User: The starting design is a 67-residue minibinder: MKKRFKIIFYGPLDDNPNRFVEFTPNPDDDEVYAFYIDSDGDIVEFTMSYEEFKKFLKEEFGIDLEL
Its target is 3-demethylubiquinone-9 3-methyltransferase from Bacillales: MNGESYRAFAAVYDLLMEDIPYGRYAEWVREIAGPPENQKLLDVGCGTGVLTERFARDGYRVTGIDLSGDMLSVARERFNEAGLEGMFFEQAMQEMEGHSGYDLAVIAIDSLNYVTEVEEVAAVFKQVYSALNPGGRLLFDVHSPYKMTELFLDGPFTADLDGVSYIWHTYPGEEPLSVESEISFFIRRPDGLYVRQEEFHLQRTFTPDTYIRLLEEAGFAVRSVTADWTGDAPAENSERIFFHAVR

In silico complex, binder last:
């Protein structure tokens, strides 16, 4: 992706993510971890660095990890424009060897759902465990089984936003609790013409019991499993599930 | 080495907020390619050995990196 296509994609991506409650994610982390006080925070699956920037502004010492070099280039520009210090690694979360000394690890906004094999999820948890100091915390959220089997399959989903429109087709994946997404974006250029771009995604979730087992096998103590910002345990129709685990 | 990755470090090398350092390890050649932009806006490129790079990450950032 060249520089101009890259910036157009980044602008569309951020616009599509406007409905993400970044403030609620930041509050969730602060409620669990307490005052930032220069705590080392690993943002796993950091994407374009929007949440990473919020953590840095809050006073955490941040490091971001994402598989996509294109996403990290956006994060670089964001941090540069903001005058913020951060470090970013182009690594898959299941293959992030060498990290150590973190107080917090966050895998936010269903980033973990892009890891579709149970053995790879186990590897993510083992590597996060190794990266954390004793007493360090892992916080992550995932789509619920209900979201994957019911809500995603009610597609197609569409939006007509200012400067971008999309058509999002969803199909059951081959594995249980997986969804294939085929998204066509129509992005308005400054000259008034539209560029069509397509994205293909595979996401998979697991039951809360499966995630708990994998966390415990990696050595974590699971402190809470909640849903949909309620503070309550997941119900059958919960859509997003939040985990807090401690080394 | 099966893995190729890039490490992007963002932060001021001095008071210039547009400064950054980018590292691209090449495990097969035992080299790390790096560049930054100096205060005059010029690209400064350099290389280091992989062992020097690992030592740098560990000493400055507390990061162990296995390739």
């Amino acid at each position: 992706m060249n520089g101009e296509s890259y910036r157009a994609f980044a602008a569309v991506y951020d616009l599509l993510m406007e409905d993400i409650p970044y403030g609620r994610y930041a509050e969730w982390v602060r409620e669990i971890a307490g005052p930032p006080e220069n705590q080392k925070l690993l943002d796993v699956g950091c994407g374009t660095g929007v949440l990473t920037e919020r953590f840095a502004r809050d006073g955490y010492r941040v490091t971001g990890i994402d598989l996509s070099g294109d996403m990290l280039s956006v994060a670089r520009e964001r941090f540069n424009e903001a005058g913020l210090e951060g470090m970013f690694f182009e690594q898959a979360m299941q293959e992030m060897e060498g990290h150590s000394g973190y107080d917090l690890a966050v895998i936010a906004i269903d980033s973990l759902n892009y890891v579709t094999e149970v053995e790879e999820v186990a590897a993510v948890f083992k590597q996060v465990y190794s990266a954390l100091n004793p007493g360090g915390r892992l916080l992550f959220d995932v789509h619920s089984p209900y979201k994957m089997t019911e809500l995603f399959l009610d597609g197609p989903f569409t939006a007509d936003l200012d400067g971008v429109s999309y058509i999002w087709h969803t199909y059951p994946g081959e594995e249980p609790l997986s969804v294939e997404s085929e998204i066509s974006f129509f992005i308005r250029r400054p000259d008034g013409l539209y560029v069509r771009q397509e994205e293909f995604h595979l996401q998979r979730t697991f039951t809360p019991d499966t995630y708990i087992r994998l966390l415990e096998e990696a050595g974590f103590a699971v402190r809470s499993v909640t849903a949909d910002w309620t503070g309550d345990a997941p119900a059958e129709n919960s859509e997003r599930i939040f985990f807090h685990a401690v080394r | 080495m099966k893995k190729r990755f890039k490490i992007i470090f963002y932060g001021p090398l001095d008071d210039n907020p547009n400064r950054f350092v980018e590292f691209t390890p090449n495990p097969d050649d035992d080299e790390v390619y790096a560049f930054y932009i100096d205060s005059d806006g010029d690209i400064v490129e350099f290389t280091m050995s992989y062992e020097e790079f690992k030592k740098f990450l560990k000493e400055e950032f507390g990061i162990d990196l296995e390739l």
How does the binder sit?

Model: Its first strand pairs with a target strand, with Lys6, Ile8 and Tyr10 making backbone hydrogen bonds to target Glu90, Phe88 and Gly86. Binder Phe9, Phe61 and Ile63 gather around target Met87, while binder Phe20 and Glu22 meet target Arg76. These structures, and every effect on binding, are computed rather than measured.

User: Binder Phe61, in the helix, rests on target Met87. Would predicted binding suffer with p.Phe61Trp?

Model: No, it improves, and this mutant becomes the parent sequence. Trp61 keeps target Met87, adds Arg61, Glu85 and Gly86, and hydrogen-bonds to Thr63. The indole probably helps by offering both a broader surface and a hydrogen-bond donor.

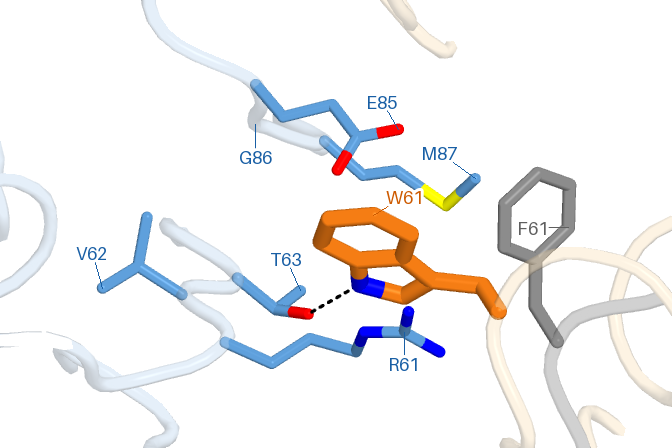
The p.Phe61Trp site near target Arg61, Thr63 and Met87, with the old side chain gray, the new orange and target residues blue. Here and below, any dashes link polar atoms that lie close in one sampled model; the description keeps to bonds found in a majority of the models.

User: Binder Lys3, in a loop, grazes target Glu95. Is p.Lys3Asn likely to gain or lose affinity?

Model: Neither; predicted affinity holds, and the parent sequence stays. Asn3 has no lasting contact, suggesting the lysine contributes little.

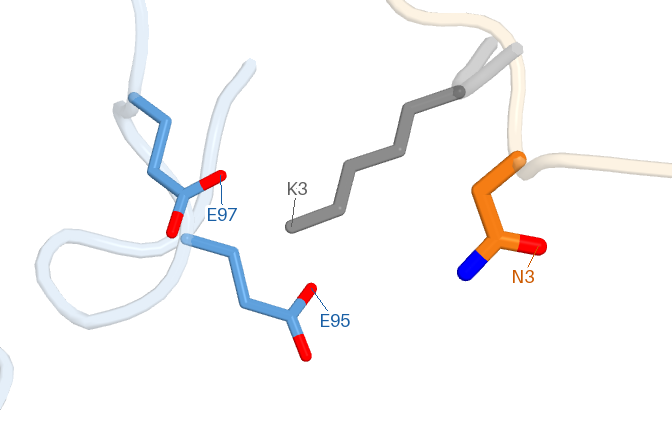
The p.Lys3Asn site near target Glu95 and Glu97.

User: Binder Trp61 spans target Arg61, Thr63 and Met87. How does p.Trp61Ser fare against the parent sequence?

Model: Worse, in the prediction. Serine touches target Met87 and makes a backbone hydrogen bond to Arg61, but presumably cannot replace the ring's broad packing.

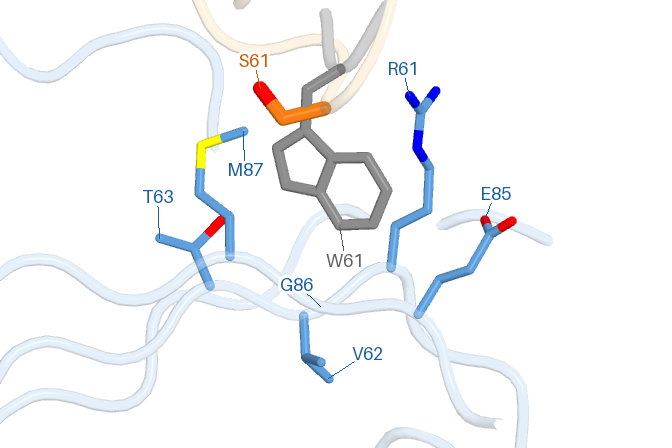
The p.Trp61Ser site near target Arg61, Thr63 and Met87.

User: Binder Phe20, on the second strand, has no stable target contact in the parent sequence. Would binding suffer with p.Phe20Val?

Model: Yes, predicted binding suffers greatly. No reliable pose emerges, so contacts cannot explain it. Perhaps the ring supports the binder's own fold.

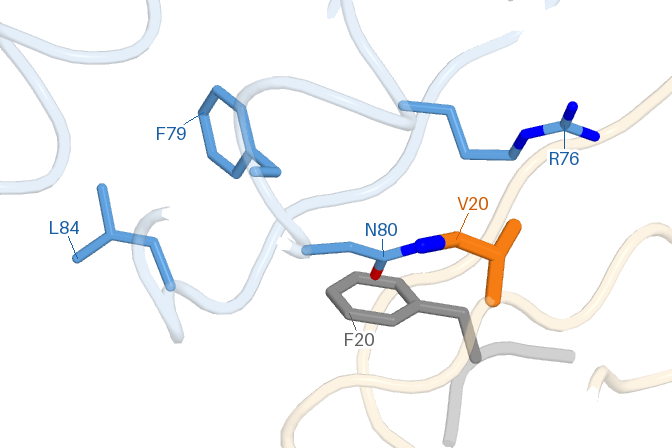
The p.Phe20Val site near target Arg76 and Asn80.

User: Binder Leu65, in the tail loop, lies against target Phe89 and His99. Should p.Leu65Lys gain or lose affinity?

Model: A large loss is predicted, and the mutant cannot be placed with confidence. A charge probably suits this aromatic patch poorly.

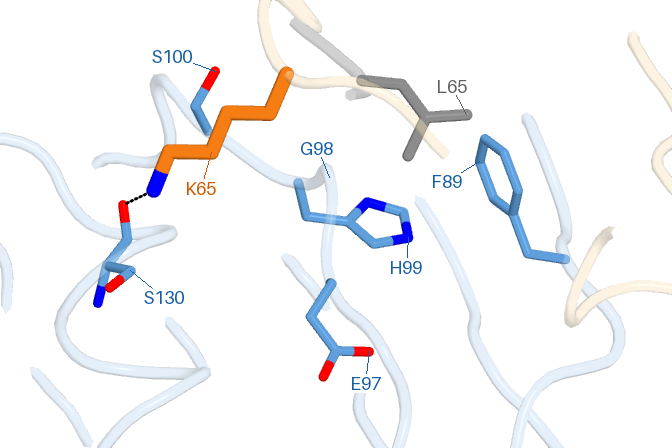
The p.Leu65Lys site near target Phe89 and His99.

User: Next door, binder Glu66 pairs its backbone with target Gly98. How does p.Glu66Asp compare?

Model: It is predicted to fare about equally and is not kept. Aspartate preserves the bond and the charge, so length seems unimportant.

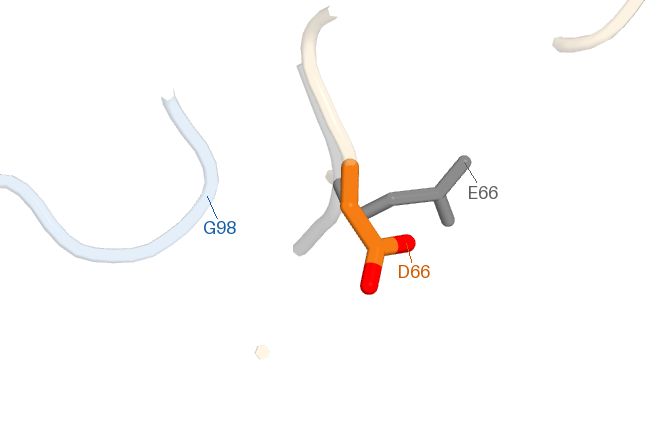
The p.Glu66Asp site near target Gly98.

User: Back at binder Phe20, which lacks a firm target contact, would p.Phe20Leu hurt binding?

Model: Yes, a steep drop is predicted, with no dependable pose. Even a larger aliphatic side chain apparently cannot stand in for the ring.

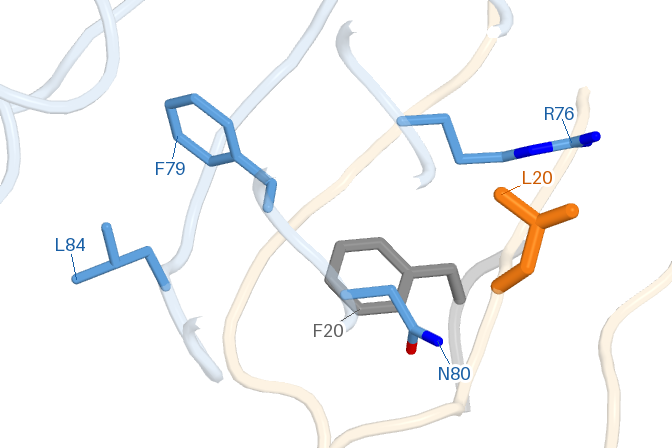
The p.Phe20Leu mutant laid onto the earlier pose, near target Arg76 and Asn80.

User: Binder Ile63, in the tail loop, touches target Phe89 and Tyr102. Is a gain or loss likely for p.Ile63Val?

Model: Affinity is expected to hold, and Ile63 stays. Valine keeps target Tyr102 and trades Phe89 for Lys40, apparently an even exchange.

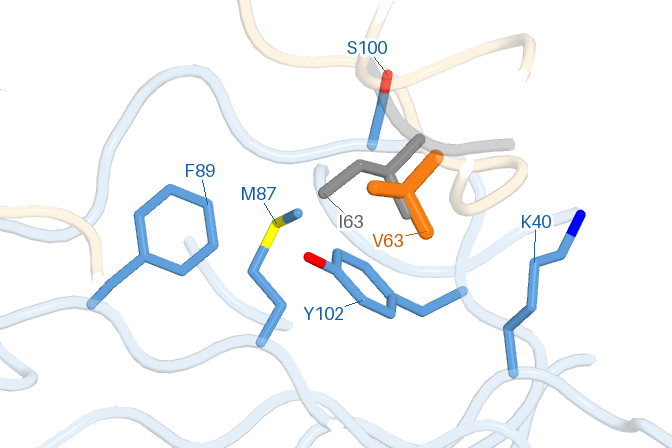
The p.Ile63Val site near target Lys40, Phe89 and Tyr102.

User: How does p.Phe20Ile fare, replacing that same binder ring with no consistent target partner?

Model: Far worse by prediction, again without a trustworthy pose. Three aliphatic replacements behave alike, suggesting the flat ring matters, perhaps for bracing the binder's sheet.

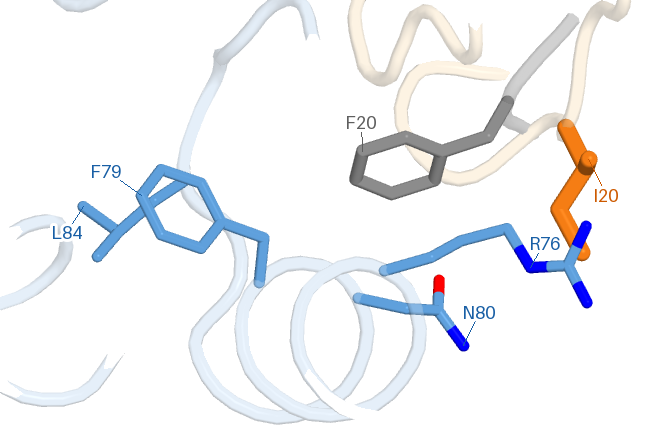
The p.Phe20Ile site near target Arg76 and Asn80.

User: Binder Phe9, on the first strand, only brushes target Gly86 and Met87. Would binding suffer with p.Phe9Leu?

Model: Yes, modelled binding weakens. Leucine reaches target Arg76 and Phe88, so the contacts do not explain the loss. Phenylalanine may help hold the strand in position.

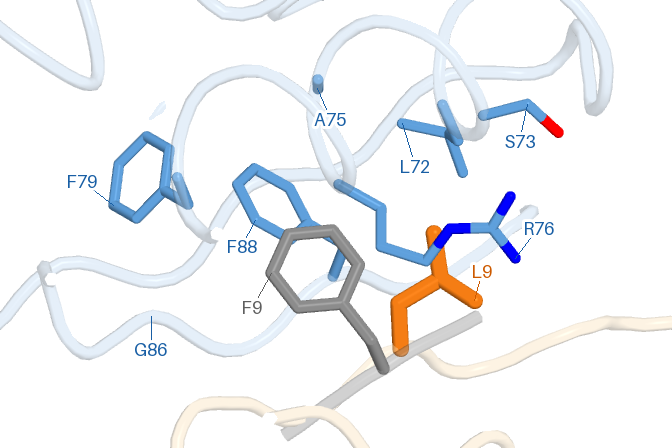
The p.Phe9Leu site near target Arg76, Gly86 and Phe88.

User: Binder Glu66 holds target Gly98 through the backbone. Would p.Glu66Lys gain or lose affinity?

Model: It is predicted to lose affinity, although lysine keeps that bond and adds packing there. Since aspartate is tolerated, charge reversal is a plausible cause.

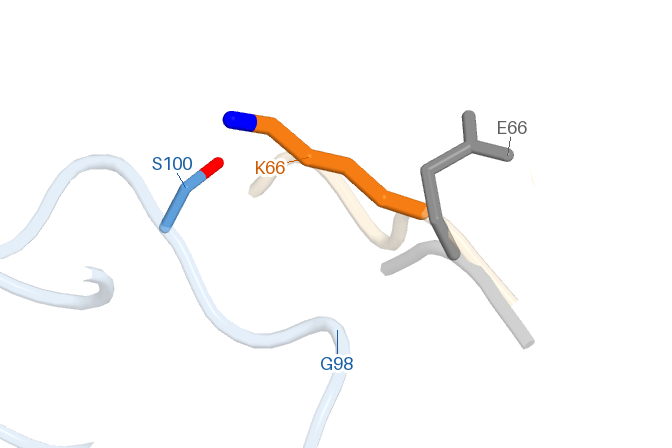
The p.Glu66Lys site near target Gly98 and Ser100.

User: Binder Tyr10, on the first strand, now only skims target Glu85 and Gly86. How does p.Tyr10Val fare?

Model: Far better in the prediction, and it joins Trp61 in the parent sequence. Val10 nestles among target Arg76, Phe79, Asn80 and Phe88 and pairs its backbone with Gly86. Binder Lys6 also gains hydrogen bonds to target Ser73 and Glu90. A compact, strand-favoring side chain probably lets the whole strand seat more closely.

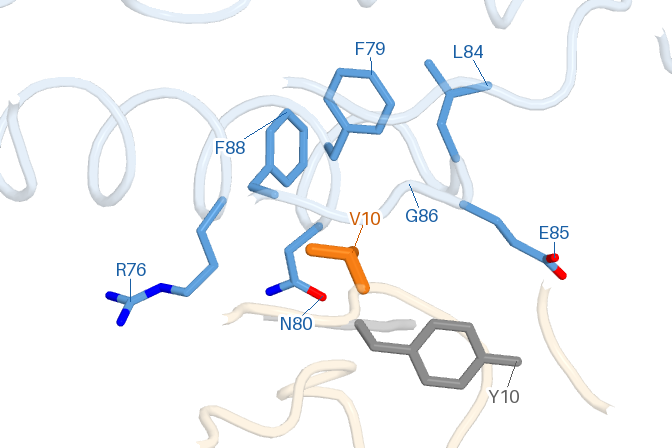
The p.Tyr10Val site near target Arg76, Phe79, Asn80 and Phe88.

User: On the same strand, binder Ile7 leans on target Met87 and Phe89. Would p.Ile7Val weaken binding?

Model: No, computed binding holds steady, and Ile7 stays. Valine keeps both partners, which seems sufficient even though binder Lys3, Phe5 and Lys6 lose contacts.

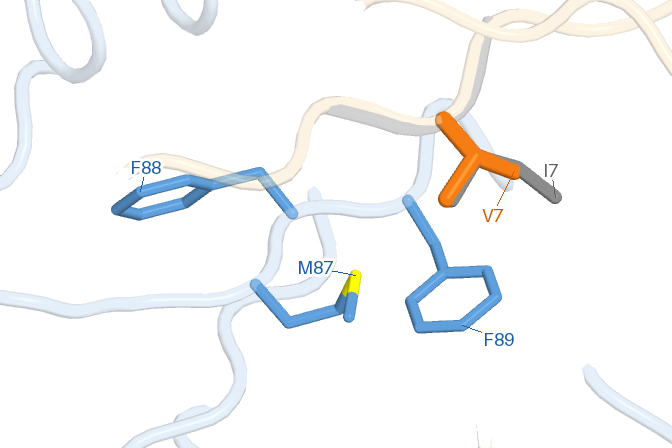
The p.Ile7Val site near target Met87 and Phe89.

User: Binder Gly62, just past the helix, makes a backbone hydrogen bond to target Lys40. Is p.Gly62Asn likely to gain or lose affinity?

Model: A loss is expected. Asn62 hardly reaches target Lys40, and binder Ile63 and Asp64 lose their holds on target Tyr102 and Ser100. Glycine may permit a turn that positions the tail.

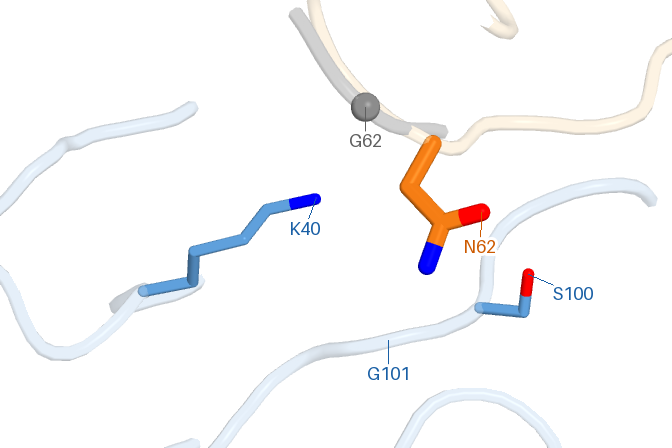
The p.Gly62Asn site, with the old binder laid onto the new pose, near target Lys40 and Ser100.

User: Binder Trp61 now hydrogen-bonds to target Thr63 and the Val62 backbone, besides its packing. How does p.Trp61Met compare?

Model: It is predicted to fare worse. Methionine contacts target Gly86 and Met87 and makes a backbone bond to Arg61, but loses both of tryptophan's hydrogen bonds. Hydrophobicity alone seems insufficient.

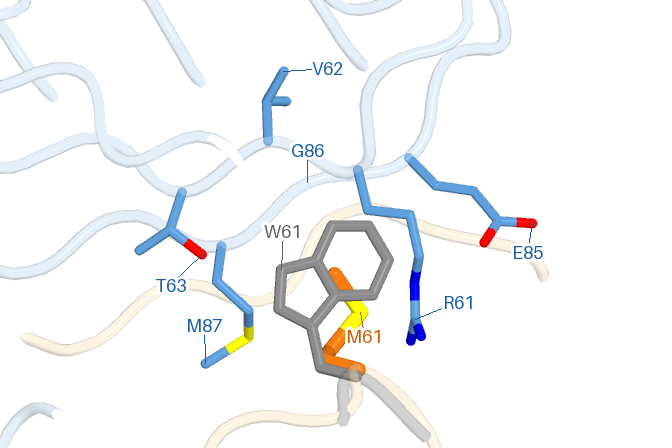
The p.Trp61Met site near target Val62, Thr63 and Met87.

User: Binder Leu65 still sits against target Phe89 and His99. Would binding suffer with p.Leu65Asn?

Model: Yes, predicted binding falls. Asparagine finds no lasting partner, and binder Asp64 loses its backbone pairing with target Ser100. As with lysine, the tail probably loses a hydrophobic anchor.

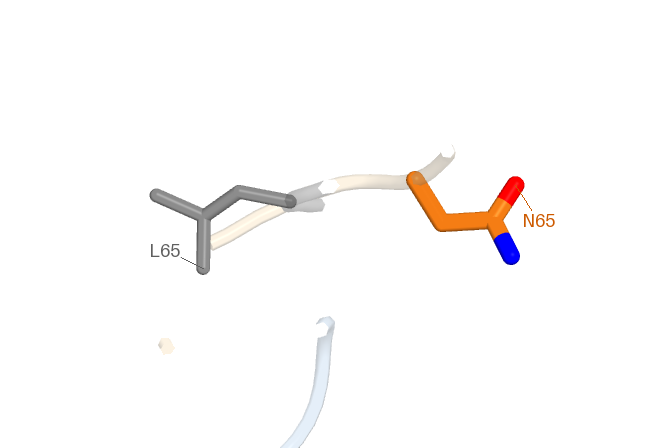
The p.Leu65Asn site, with the old binder laid onto the new pose and no target residue close enough to draw.

User: Which design comes out best?

Model: The p.Tyr10Val + p.Phe61Trp mutant, predicted to bind far better than the start, with a confidently modelled interface: MKKRFKIIFVGPLDDNPNRFVEFTPNPDDDEVYAFYIDSDGDIVEFTMSYEEFKKFLKEEWGIDLEL

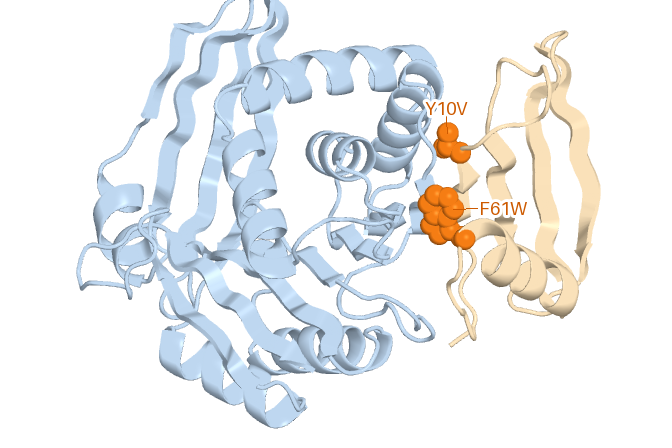
The final complex, with the target pale blue, the binder pale orange, and binder Val10 and Trp61 as orange spheres.

User: What does this target want from a binder?

Model: The predictions favor a strand paired along target Gly86 to Glu90, with isoleucine or valine at binder position 7 and compact valine at 10, facing target Phe79 and Phe88. At binder position 61 they favor tryptophan, which combines broad packing with hydrogen bonding, over phenylalanine, methionine or serine.

In the binder's tail, they favor glycine at 62, isoleucine or valine at 63, leucine at 65 against target Phe89 and His99, and either acidic residue at 66. They argue against polar or charged replacements at 65, lysine at 66, and aliphatic replacements for binder Phe9 or especially Phe20, rings that seem to matter more than their light target contacts suggest.